Biochemist: The target is a DUF2577 domain-containing protein from Bacillaceae, and the binder is an antibody Fv.

Target sequence: MSRLEGNGASRFIQLMQQHGHNKDIDIIVGTITAAPPDIKLRLPGDNFDLDKDDVIVADKVAQELAEGDAVIVLIANNEQQYYIIDKAVTY

Starting binder sequence: VH: EVQLEESGGGLVTPGGSLRLSCAASGYNIGGARHSWVRQTPEKRLEWVAFIGKFSDSTSYPDTVKGRFTISRDDAKNTLYLQMSSLQSEDTAMYYCTRYNHSDKMYWGRGTTLTVSS VL: QAVVTQESALTTSPGETVTLTCRSSTGAVTENNRINWVQEKPDHLFTGLIGARMRQDAGVPVRFSGSLIGGKAALTITGAQTEDEAIYFCALKHSRPYVFGGGTKLTVL

Predicted structure:
């Protein structure tokens, strides 16, 4: 199995389905409220912005993030770990 | 049940070094945010070190920057504070803290550092 | 450096509602200051009460609640009890983890 099909977000979801069934991982779309390096992220239903002390950003997307961007966020370890993996679009 | 147990405090002369330990149980430290907080003899609380998830973010106030280092050993589920160039102003009760999913702090019982000639 | 200011002391009676406040020198307190409330009892027993999400947590009495009032962080104890006699600290995040207030000594008579 050399690689997954589709764009970055699709390939990541496929990996989770193959390997992640024993993990408490949530996937949510959040909004960038301040661009890196002093990044801020707002999640739906949250009352404050997460900041650089809360989040890990995928290296390839870090320089592309701007205020207002929708991003795909993985939430793990009972809301202790926040990973921004890519920008999000809907059609 | 989340528990934090600090150790390694003691009496140190000015300029000395000491490492504090914080043994954590009831959770994995590798995925959580932690701080060291001290209470001075004047009863003031001061944050002195922060470590984010996966050791990718550490920070310190200017009063200890360059002298204190926070770290963790995920295999031992233990948080550390390495202190050097200790001064009398560093005399305090030192607590490790962990932030939960609501950003609430869990606190240990503390360990005492006295810096005295 | 930000300075976080609390009442030095307050007195209440069992069954009364009391509100402790927490102010920042940098301006009005908002949710983005990641407000934290911590209780200190003898001997050096620190207990987190309210985190920044202001959620009711298991193991914290429901009489404790956090809010924002008039640009200040507020901790309200609804129906204070004698065991609530303690020192209460707030902490606010400005750009690095936290700046603590000086603490409020609450006496319950």
């Amino acid at each position: 199995m050399s690689r997954l099909e589709g764009n970055g977000a699709s390939r990541f979801i496929q990996l989770m389905q193959q390997h992640g069934h024993n993990k408490d991982i949530d996937i949510i779309v959040g909004t960038i409220t301040a661009a890196p390096p002093d990044i801020k992220l707002r999640l739906p239903g949250d009352n404050f912005d997460l900041d650089k002390d809360d989040v890990i950003v995928a290296d390839k997307v870090a320089q592309e993030l701007a205020e207002g961007d929708a991003v795909i966020v993985l939430i793990a370890n009972n809301e202790q770990q926040y990973y921004i993996i890519d920008k999000a679009v809907t059609y | 049940e989340v528990q934090l147990e600090e150790s390694g405090g003691g009496l140190v002369t000015p300029g000395g070094s000491l490492r504090l330990s914080c043994a954590a149980s009831g959770y994995n430290i590798g995925g959580a945010r932690h701080s060291w907080v001290r209470q001075t003899p004047e009863k003031r609380l001061e944050w002195v070190a922060f470590i984010g998830k996966f050791s990718d973010s550490t920070s310190y106030p200017d009063t200890v920057k360059g002298r204190f280092t926070i770290s963790r050993d995920d295999a031992k589920n233990t948080l550390y504070l390495q202190m050097s160039s200790l001064q009398s102003e560093d005399t305090a009760m030192y607590y490790c803290t962990r932030y939960n999913h609501s950003d609430k702090m869990y606190w240990g019982r503390g360990t005492t550092l006295t810096v005295s000639s | 450096q930000a300075v976080v200011t609390q009442e030095s002391a307050l007195t209440t009676s069992p069954g009364e509602t009391v509100t402790l406040t927490c102010r920042s020198s940098t301006g009005a307190v908002t949710e983005n200051n990641r407000i934290n409330w911590v209780q200190e009892k003898p001997d050096h027993l620190f207990t987190g009460l309210i985190g920044a999400r202001m959620r009711q947590d298991a193991g914290v009495p429901v009489r404790f609640s956090g809010s924002l009032i008039g640009g200040k962080a507020a901790l309200t104890i609804t129906g204070a009890q004698t065991e609530d006699e303690a020192i209460y600290f707030c902490a606010l995040k400005h750009s690095r983890p936290y700046v603590f207030g000086g603490g409020t000594k609450l006496t319950v008579l």

Every structure and binding effect discussed here is computed, not measured; plausible as they are, they remain predictions. Take heavy-chain F54V with light-chain R34K/R55H first, numbering sequentially along each chain. In CDR-H2, heavy-chain Phe54 packs against target Ile56 and Tyr83. In CDR-L1, light-chain Arg34 lies on target Phe48 and forms salt bridges with target Asp51 and Asp54. In CDR-L2, light-chain Arg55 pairs with target Glu79. Should this variant go into the affinity-maturation round?

Structural biologist: No; it is predicted to undermine binding severely, so the parent sequence stays as it is. None of the three new side chains can be placed reliably in the model. Two arginines facing acidic residues are replaced at once, which may be part of the problem, but the three mutations can't be separated here.

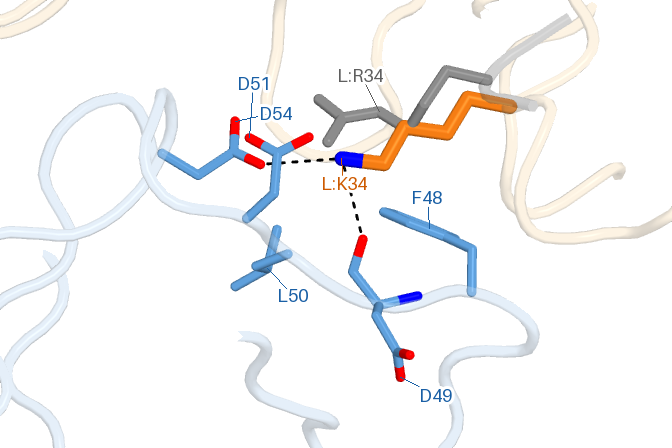
Close-up of light-chain R34K near target Phe48, Asp49, Leu50, Asp51 and Asp54, with the old side chain in gray, the new one in orange and the target in blue. In every panel, a dashed line is a polar contact in that particular model; the description keeps to bonds found in a majority of the models.

Biochemist: Next, heavy-chain G31I alone. Gly31 is in CDR-H1 and makes only marginal contact with target Asn77, Gln80 and Gln81. Tell me plainly whether the mutation helps or harms binding.

Structural biologist: Neither, really; predicted binding is about the same, and the parent sequence is unchanged. Ile31 now packs against target Asn77. Asn77 is polar, so a greasy side chain may gain little from covering it.

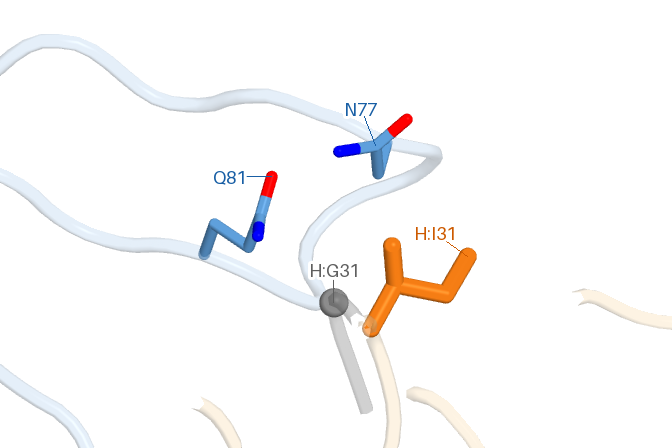
Close-up of heavy-chain G31I near target Asn77 and Gln81.

Biochemist: Back to CDR-H2 for heavy-chain F54H, where Phe54 covers target Ile56 and Tyr83. Does the mutation strengthen binding to the target?

Structural biologist: No, predicted binding stays about the same, so Phe54 remains in the parent sequence. His54 still packs on target Ile56 but loses Tyr83, and light-chain Asn32 loses a side-chain hydrogen bond to target Asp49. The retained Ile56 contact may be enough to hold the prediction level.

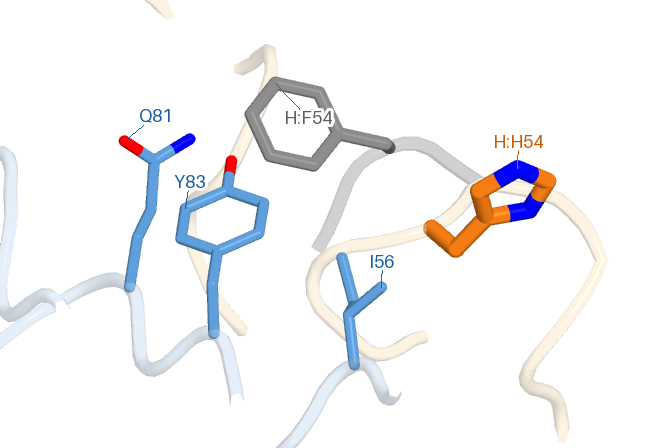
Close-up of heavy-chain F54H near target Ile56, Gln81 and Tyr83.

Biochemist: Now light-chain R34I, on its own. The parent's Arg34 packs on target Phe48 and forms salt bridges with target Asp51 and Asp54. If the mutation were adopted, would it be worth keeping for binding purposes?

Structural biologist: No, predicted binding declines with it, and Arg34 stays. Ile34 has no reliable placement in the model. Isoleucine could offer grease to Phe48, but it has no charge to answer the two aspartates, which probably accounts for the loss.

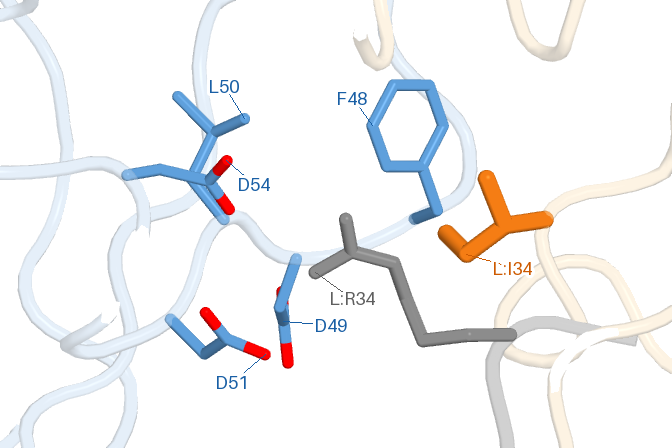
Close-up of light-chain R34I near target Phe48, Asp49, Leu50, Asp51 and Asp54.

Biochemist: Consider heavy-chain G31Q with light-chain A52H. Gly31 barely reaches target Asn77, Gln80 and Gln81. Light-chain Ala52, in CDR-L2, packs on target Phe48 and uses its backbone to hydrogen-bond target Asn47. Should this pair go into the next round?

Structural biologist: No; the pair is predicted to weaken binding, and the parent sequence carries on without it. Neither new side chain settles into a dependable position. The bulkier His52 may be hard to fit where alanine sat against the target, but the pair doesn't show which mutation is at fault.

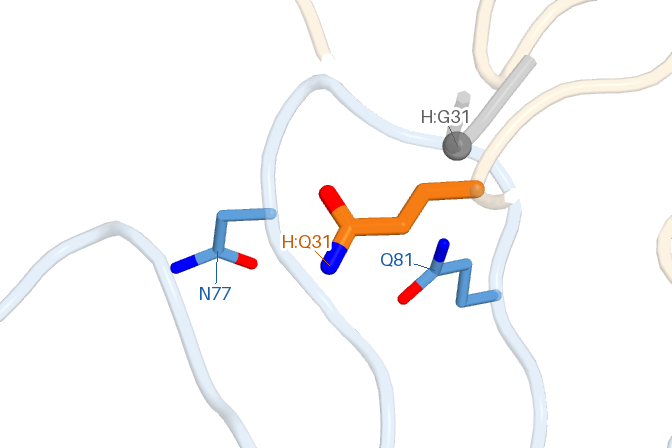
Close-up of heavy-chain G31Q near target Asn77 and Gln81.

Biochemist: What about heavy-chain G31I/N100D with light-chain E31D? Gly31 makes its marginal contacts, heavy-chain Asn100 in CDR-H3 only grazes target Gln80, and light-chain Glu31 in CDR-L1 packs on target Asn47 and Phe48. Tell me plainly whether the set helps or harms binding.

Structural biologist: It helps, according to the predictions, and all three mutations enter the parent sequence. Ile31 packs on target Asn77 and Gln81, Asp100 still only grazes Gln80, and light-chain Asp31 keeps Asn47 but gives up Phe48. Heavy-chain Tyr99 also loses its backbone hydrogen bond to Gln80. These contacts don't clearly explain the gain. G31I alone looked neutral, so the benefit may lie in the other two or in the combination.

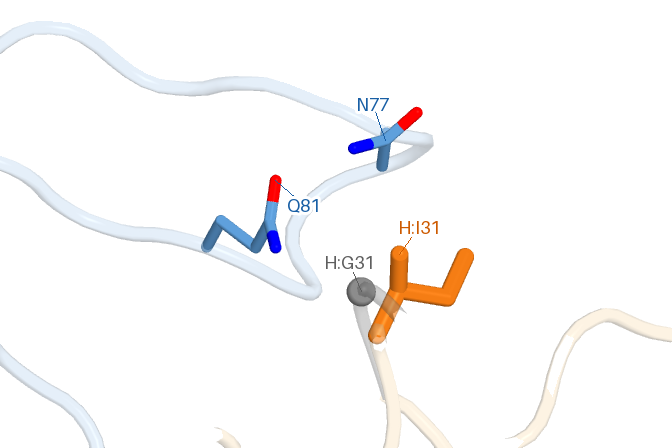
Close-up of heavy-chain G31I, from the triple variant, near target Asn77 and Gln81.

Biochemist: From that new parent sequence, take heavy-chain F54T/H101L with light-chain N32D. Phe54 now packs on target Ile56 only, and heavy-chain His101 in CDR-H3 packs on target Glu79. Light-chain Asn32 packs on target Phe48 and Asp49, and its side chain hydrogen-bonds both the backbone and the side chain of Asp49. Does this variant strengthen binding?

Structural biologist: No, binding is predicted to get weaker, and the parent sequence is retained. Thr54 has no lasting contact with the target, while Leu101 shifts to target Gln80 and Tyr82. Light-chain Asp32 puts a negative charge beside target Asp49, where repulsion is a likely cost. Still, the three mutations share the result.

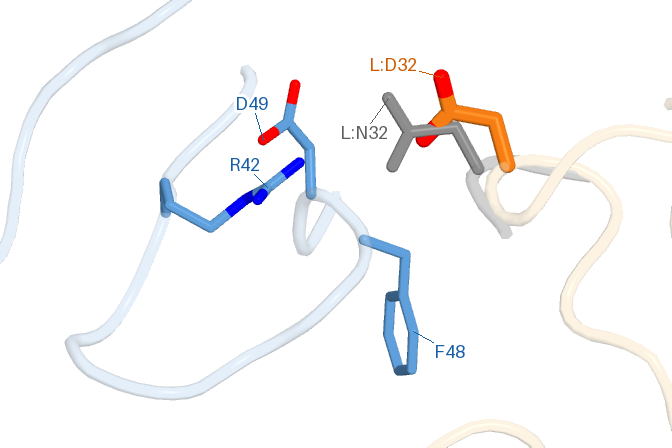
Close-up of light-chain N32D near target Arg42, Phe48 and Asp49.

Biochemist: Heavy-chain F54Y with light-chain N32H, then. Phe54 sits on target Ile56, and Asn32 has the same contacts with target Phe48 and Asp49. If adopted, would the pair be worth keeping?

Structural biologist: No, predicted binding declines with it, so neither mutation is kept. Tyr54 packs on target Ile56 and adds Gln81. Light-chain His32 keeps a hydrogen bond to Asp49 but loses Phe48 and the bond to Asp49's backbone. Those losses may outweigh Tyr54's extra contact, though the pair was only judged together.

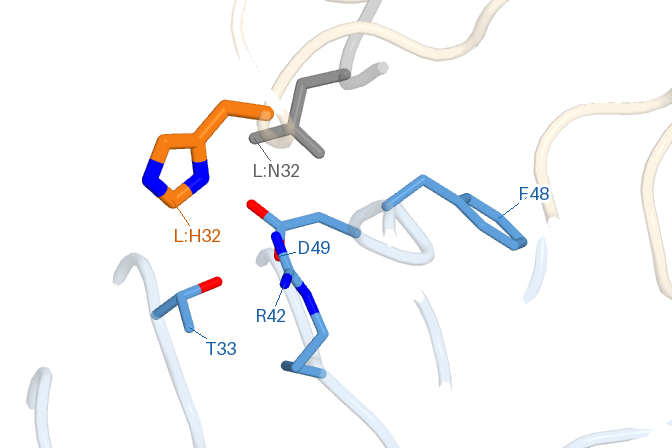
Close-up of light-chain N32H near target Thr33, Arg42, Phe48 and Asp49.

Biochemist: Two light-chain mutations now, N32P/R53G. Asn32 holds on to target Phe48 and Asp49. Arg53, in CDR-L2, forms a salt bridge with target Asp46, packs on Phe48 and hydrogen-bonds target Tyr82. Should this variant go into the affinity-maturation round?

Structural biologist: No; it is predicted to undermine binding by a wide margin, and the parent sequence stands. Neither replacement can be positioned with confidence. Glycine has no side chain to replace arginine's charge and reach, and proline can't supply asparagine's side-chain hydrogen bonds. Either loss could contribute.

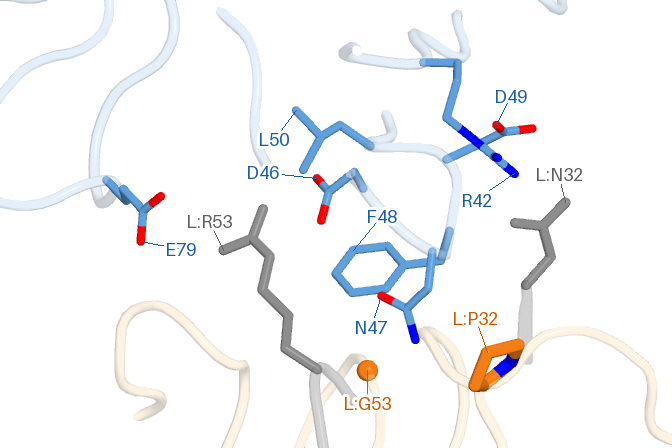
Close-up of light-chain N32P/R53G, with the variant laid onto the earlier design's pose, near target Arg42, Asp46, Asn47, Phe48, Asp49, Leu50 and Glu79.

Biochemist: Heavy-chain I31V/F54Y next. Ile31 packs on target Asn77 and Gln81, and Phe54 packs on target Ile56. Helps or harms?

Structural biologist: Neither, really; the predicted effect is negligible, and the parent sequence keeps Ile31 and Phe54. Val31 retains both of its predecessor's contacts. Tyr54 stays on target Ile56 and also packs on and hydrogen-bonds Gln81. Similar greasy side chains at position 31 probably do much the same job, and the added polar contact brings no visible benefit.

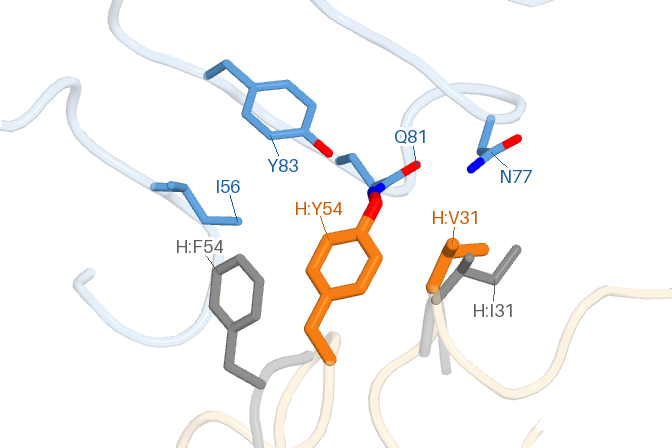
Close-up of heavy-chain I31V/F54Y near target Ile56, Asn77, Gln81 and Tyr83.

Biochemist: Now heavy-chain R33K with light-chain N32E. Heavy-chain Arg33, in CDR-H1, packs on target Asp53 and forms a salt bridge with Asp54. Light-chain Asn32 packs on target Phe48 and Asp49, and its side chain hydrogen-bonds Asp49's backbone and side chain. Does the pair strengthen binding?

Structural biologist: Yes, it is predicted to strengthen binding, and both mutations join the parent sequence. Lys33 reproduces the arginine's contacts. Glu32 gains a salt bridge with target Arg42 and keeps the packing and the hydrogen bond to Asp49's backbone, despite sitting near Asp49's like charge. The Arg42 pairing is a plausible source of the gain, but R33K isn't excluded.

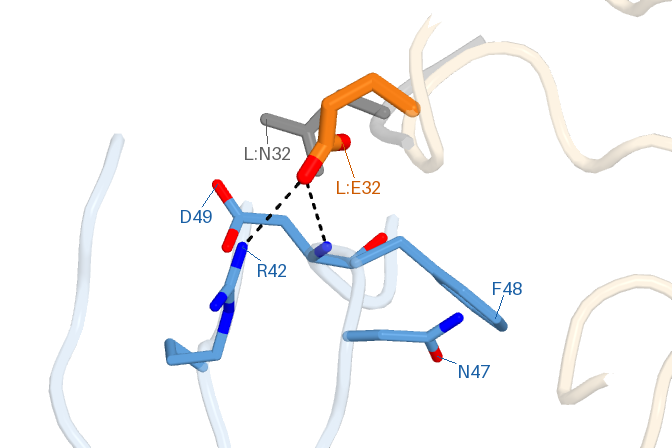
Close-up of light-chain N32E near target Arg42, Asn47, Phe48 and Asp49.

Biochemist: With that parent sequence, try light-chain R34K by itself. Arg34 packs on target Phe48, hydrogen-bonds the backbone of Asp49 and pairs with Asp51 and Asp54. If adopted, would it be worth keeping?

Structural biologist: No, predicted binding falls sharply, so Arg34 stays. Lys34 keeps the Asp49 hydrogen bond and both salt bridges, but not the packing on Phe48. Lysine lacks arginine's broad, flat charged group, which may matter against that aromatic ring. Some neighboring contacts also rearrange, and the contacts only partly explain so large a drop.

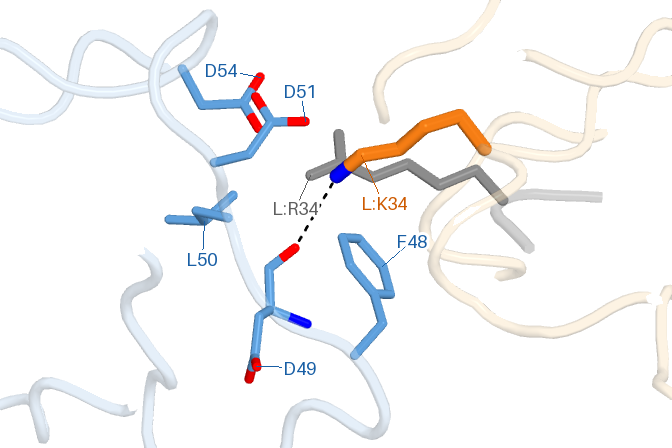
Close-up of light-chain R34K near target Phe48, Asp49, Leu50, Asp51 and Asp54.

Biochemist: Light-chain P97G, in CDR-L3. Pro97 has no lasting contact with the target. Should the mutation go into the next round?

Structural biologist: Yes; it is predicted to boost binding, and Gly97 enters the parent sequence. Gly97 doesn't touch the target either, and heavy-chain Ile31 even loses a backbone hydrogen bond to target Gln81. The contacts don't explain the gain. Glycine allows a loop more freedom than proline, so an indirect effect on loop shape is possible.

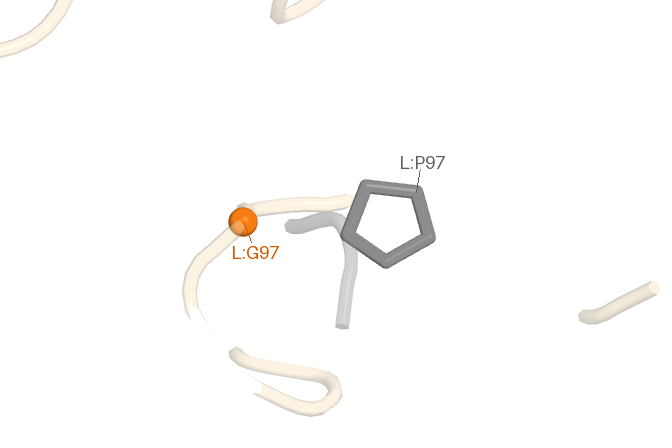
Close-up of light-chain P97G, with the old binder laid onto the new pose and no target residue close enough to be drawn.

Biochemist: Light-chain E32Y revisits CDR-L1. Glu32 pairs with target Arg42, packs on Phe48 and hydrogen-bonds the backbone of Asp49, with Asp49's like charge nearby. Tell me plainly, does the mutation help or harm?

Structural biologist: It harms, and the predicted loss is large; Glu32 remains. Tyr32 makes no lasting contact with the target, and light-chain Ala52 loses its backbone hydrogen bond to Asn47. Tyrosine is neutral, so it can't replace the salt bridge to Arg42, a likely part of the loss.

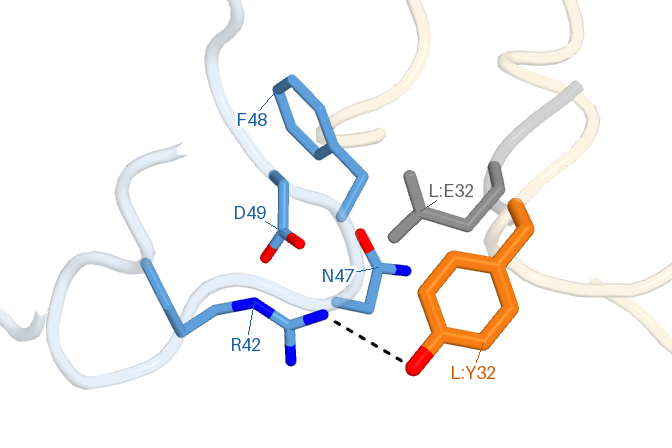
Close-up of light-chain E32Y near target Arg42, Asn47, Phe48 and Asp49.

Biochemist: Heavy-chain H101V/D103E with light-chain R55K. His101 packs on target Glu79, Asp103 in CDR-H3 sits near the like charge of target Asp54, and light-chain Arg55 forms a salt bridge with Glu79. Does this variant strengthen binding?

Structural biologist: No, binding is predicted to get much weaker, and the parent sequence is untouched. Val101 packs on target Glu79 and Gln80, and Glu103 reaches Phe48 but remains near Asp54's like charge. Light-chain Lys55 loses the contact with Glu79. That missing salt bridge may contribute, but the three mutations can't be told apart.

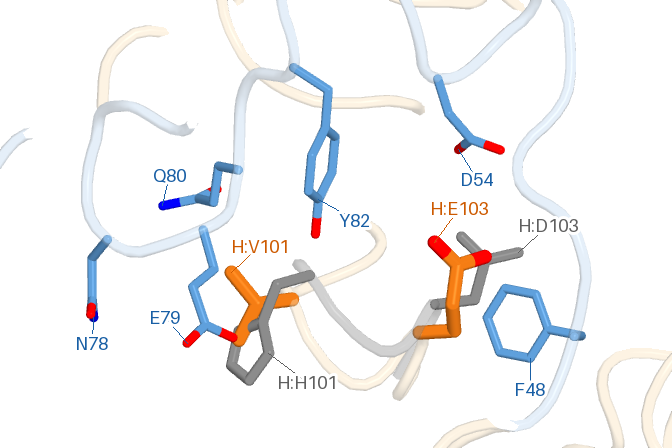
Close-up of heavy-chain H101V/D103E near target Phe48, Asp54, Asn78, Glu79, Gln80 and Tyr82.

Biochemist: Heavy-chain A32F, in CDR-H1, where Ala32 barely meets target Gln80. If adopted, would it be worth keeping?

Structural biologist: Not especially; predicted binding barely changes, and Ala32 stays. Phe32 packs on Gln80, but an aromatic ring against a polar side chain may add little.

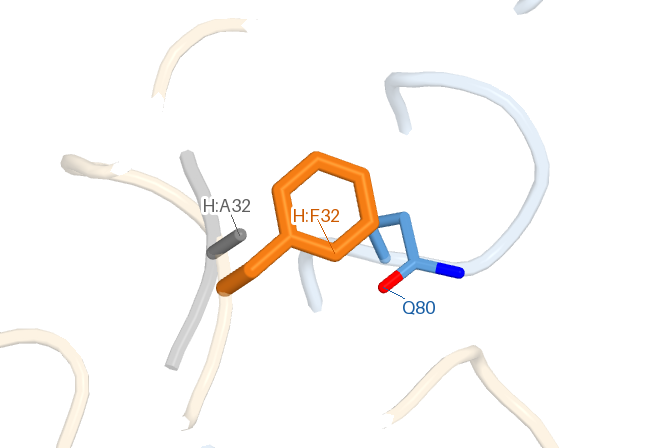
Close-up of heavy-chain A32F near target Gln80.

Biochemist: Which sequence leads overall, and what does this target want from a binder?

Structural biologist: The leader is the parent sequence carrying heavy-chain G31I/R33K/N100D and light-chain E31D/N32E/P97G. It is predicted to bind far better than the starting design, though confidence in its modelled interface is only moderate.

Best binder sequence: VH: EVQLEESGGGLVTPGGSLRLSCAASGYNIGIAKHSWVRQTPEKRLEWVAFIGKFSDSTSYPDTVKGRFTISRDDAKNTLYLQMSSLQSEDTAMYYCTRYDHSDKMYWGRGTTLTVSS VL: QAVVTQESALTTSPGETVTLTCRSSTGAVTDENRINWVQEKPDHLFTGLIGARMRQDAGVPVRFSGSLIGGKAALTITGAQTEDEAIYFCALKHSRGYVFGGGTKLTVL

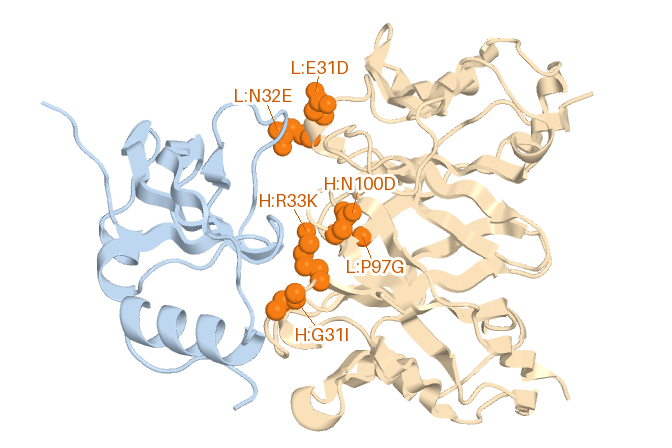
The whole final complex, with the target in pale blue, the binder in pale orange and the side chains that differ from the start as orange spheres.

Structural biologist: The predictions favor positive charge against the target's acidic stretch, Asp46 to Asp54, and nearby Glu79. Light-chain position 34 is the clearest case: it wants arginine, since isoleucine and even lysine lose when tried alone. Heavy-chain position 33 seems to accept lysine as well as arginine, though that swap came with a partner. Light-chain Arg53, Arg55, Lys93 and Arg96 also face acidic residues. Replacing Arg53 or Arg55 coincided with losses, never in isolation, so keeping them is the cautious choice.

Light-chain position 32 favors glutamate, which can reach target Arg42 while holding Asp49's backbone. Tyrosine there is clearly unfavorable; aspartate, histidine and proline appeared only in losing combinations. Small Ala52 in the light chain is best left alone, though its one replacement was also paired.

The heavy-chain edge is more forgiving. Position 31 takes isoleucine or valine, and position 54 tolerates histidine, and probably tyrosine, over Ile56. Extra bulk over Gln80 from position 32 gains nothing. Glycine at light-chain position 97 is favored for reasons the contacts don't show. Above all, avoid stripping arginines from the acidic face, and don't assume that a new contact means stronger predicted binding.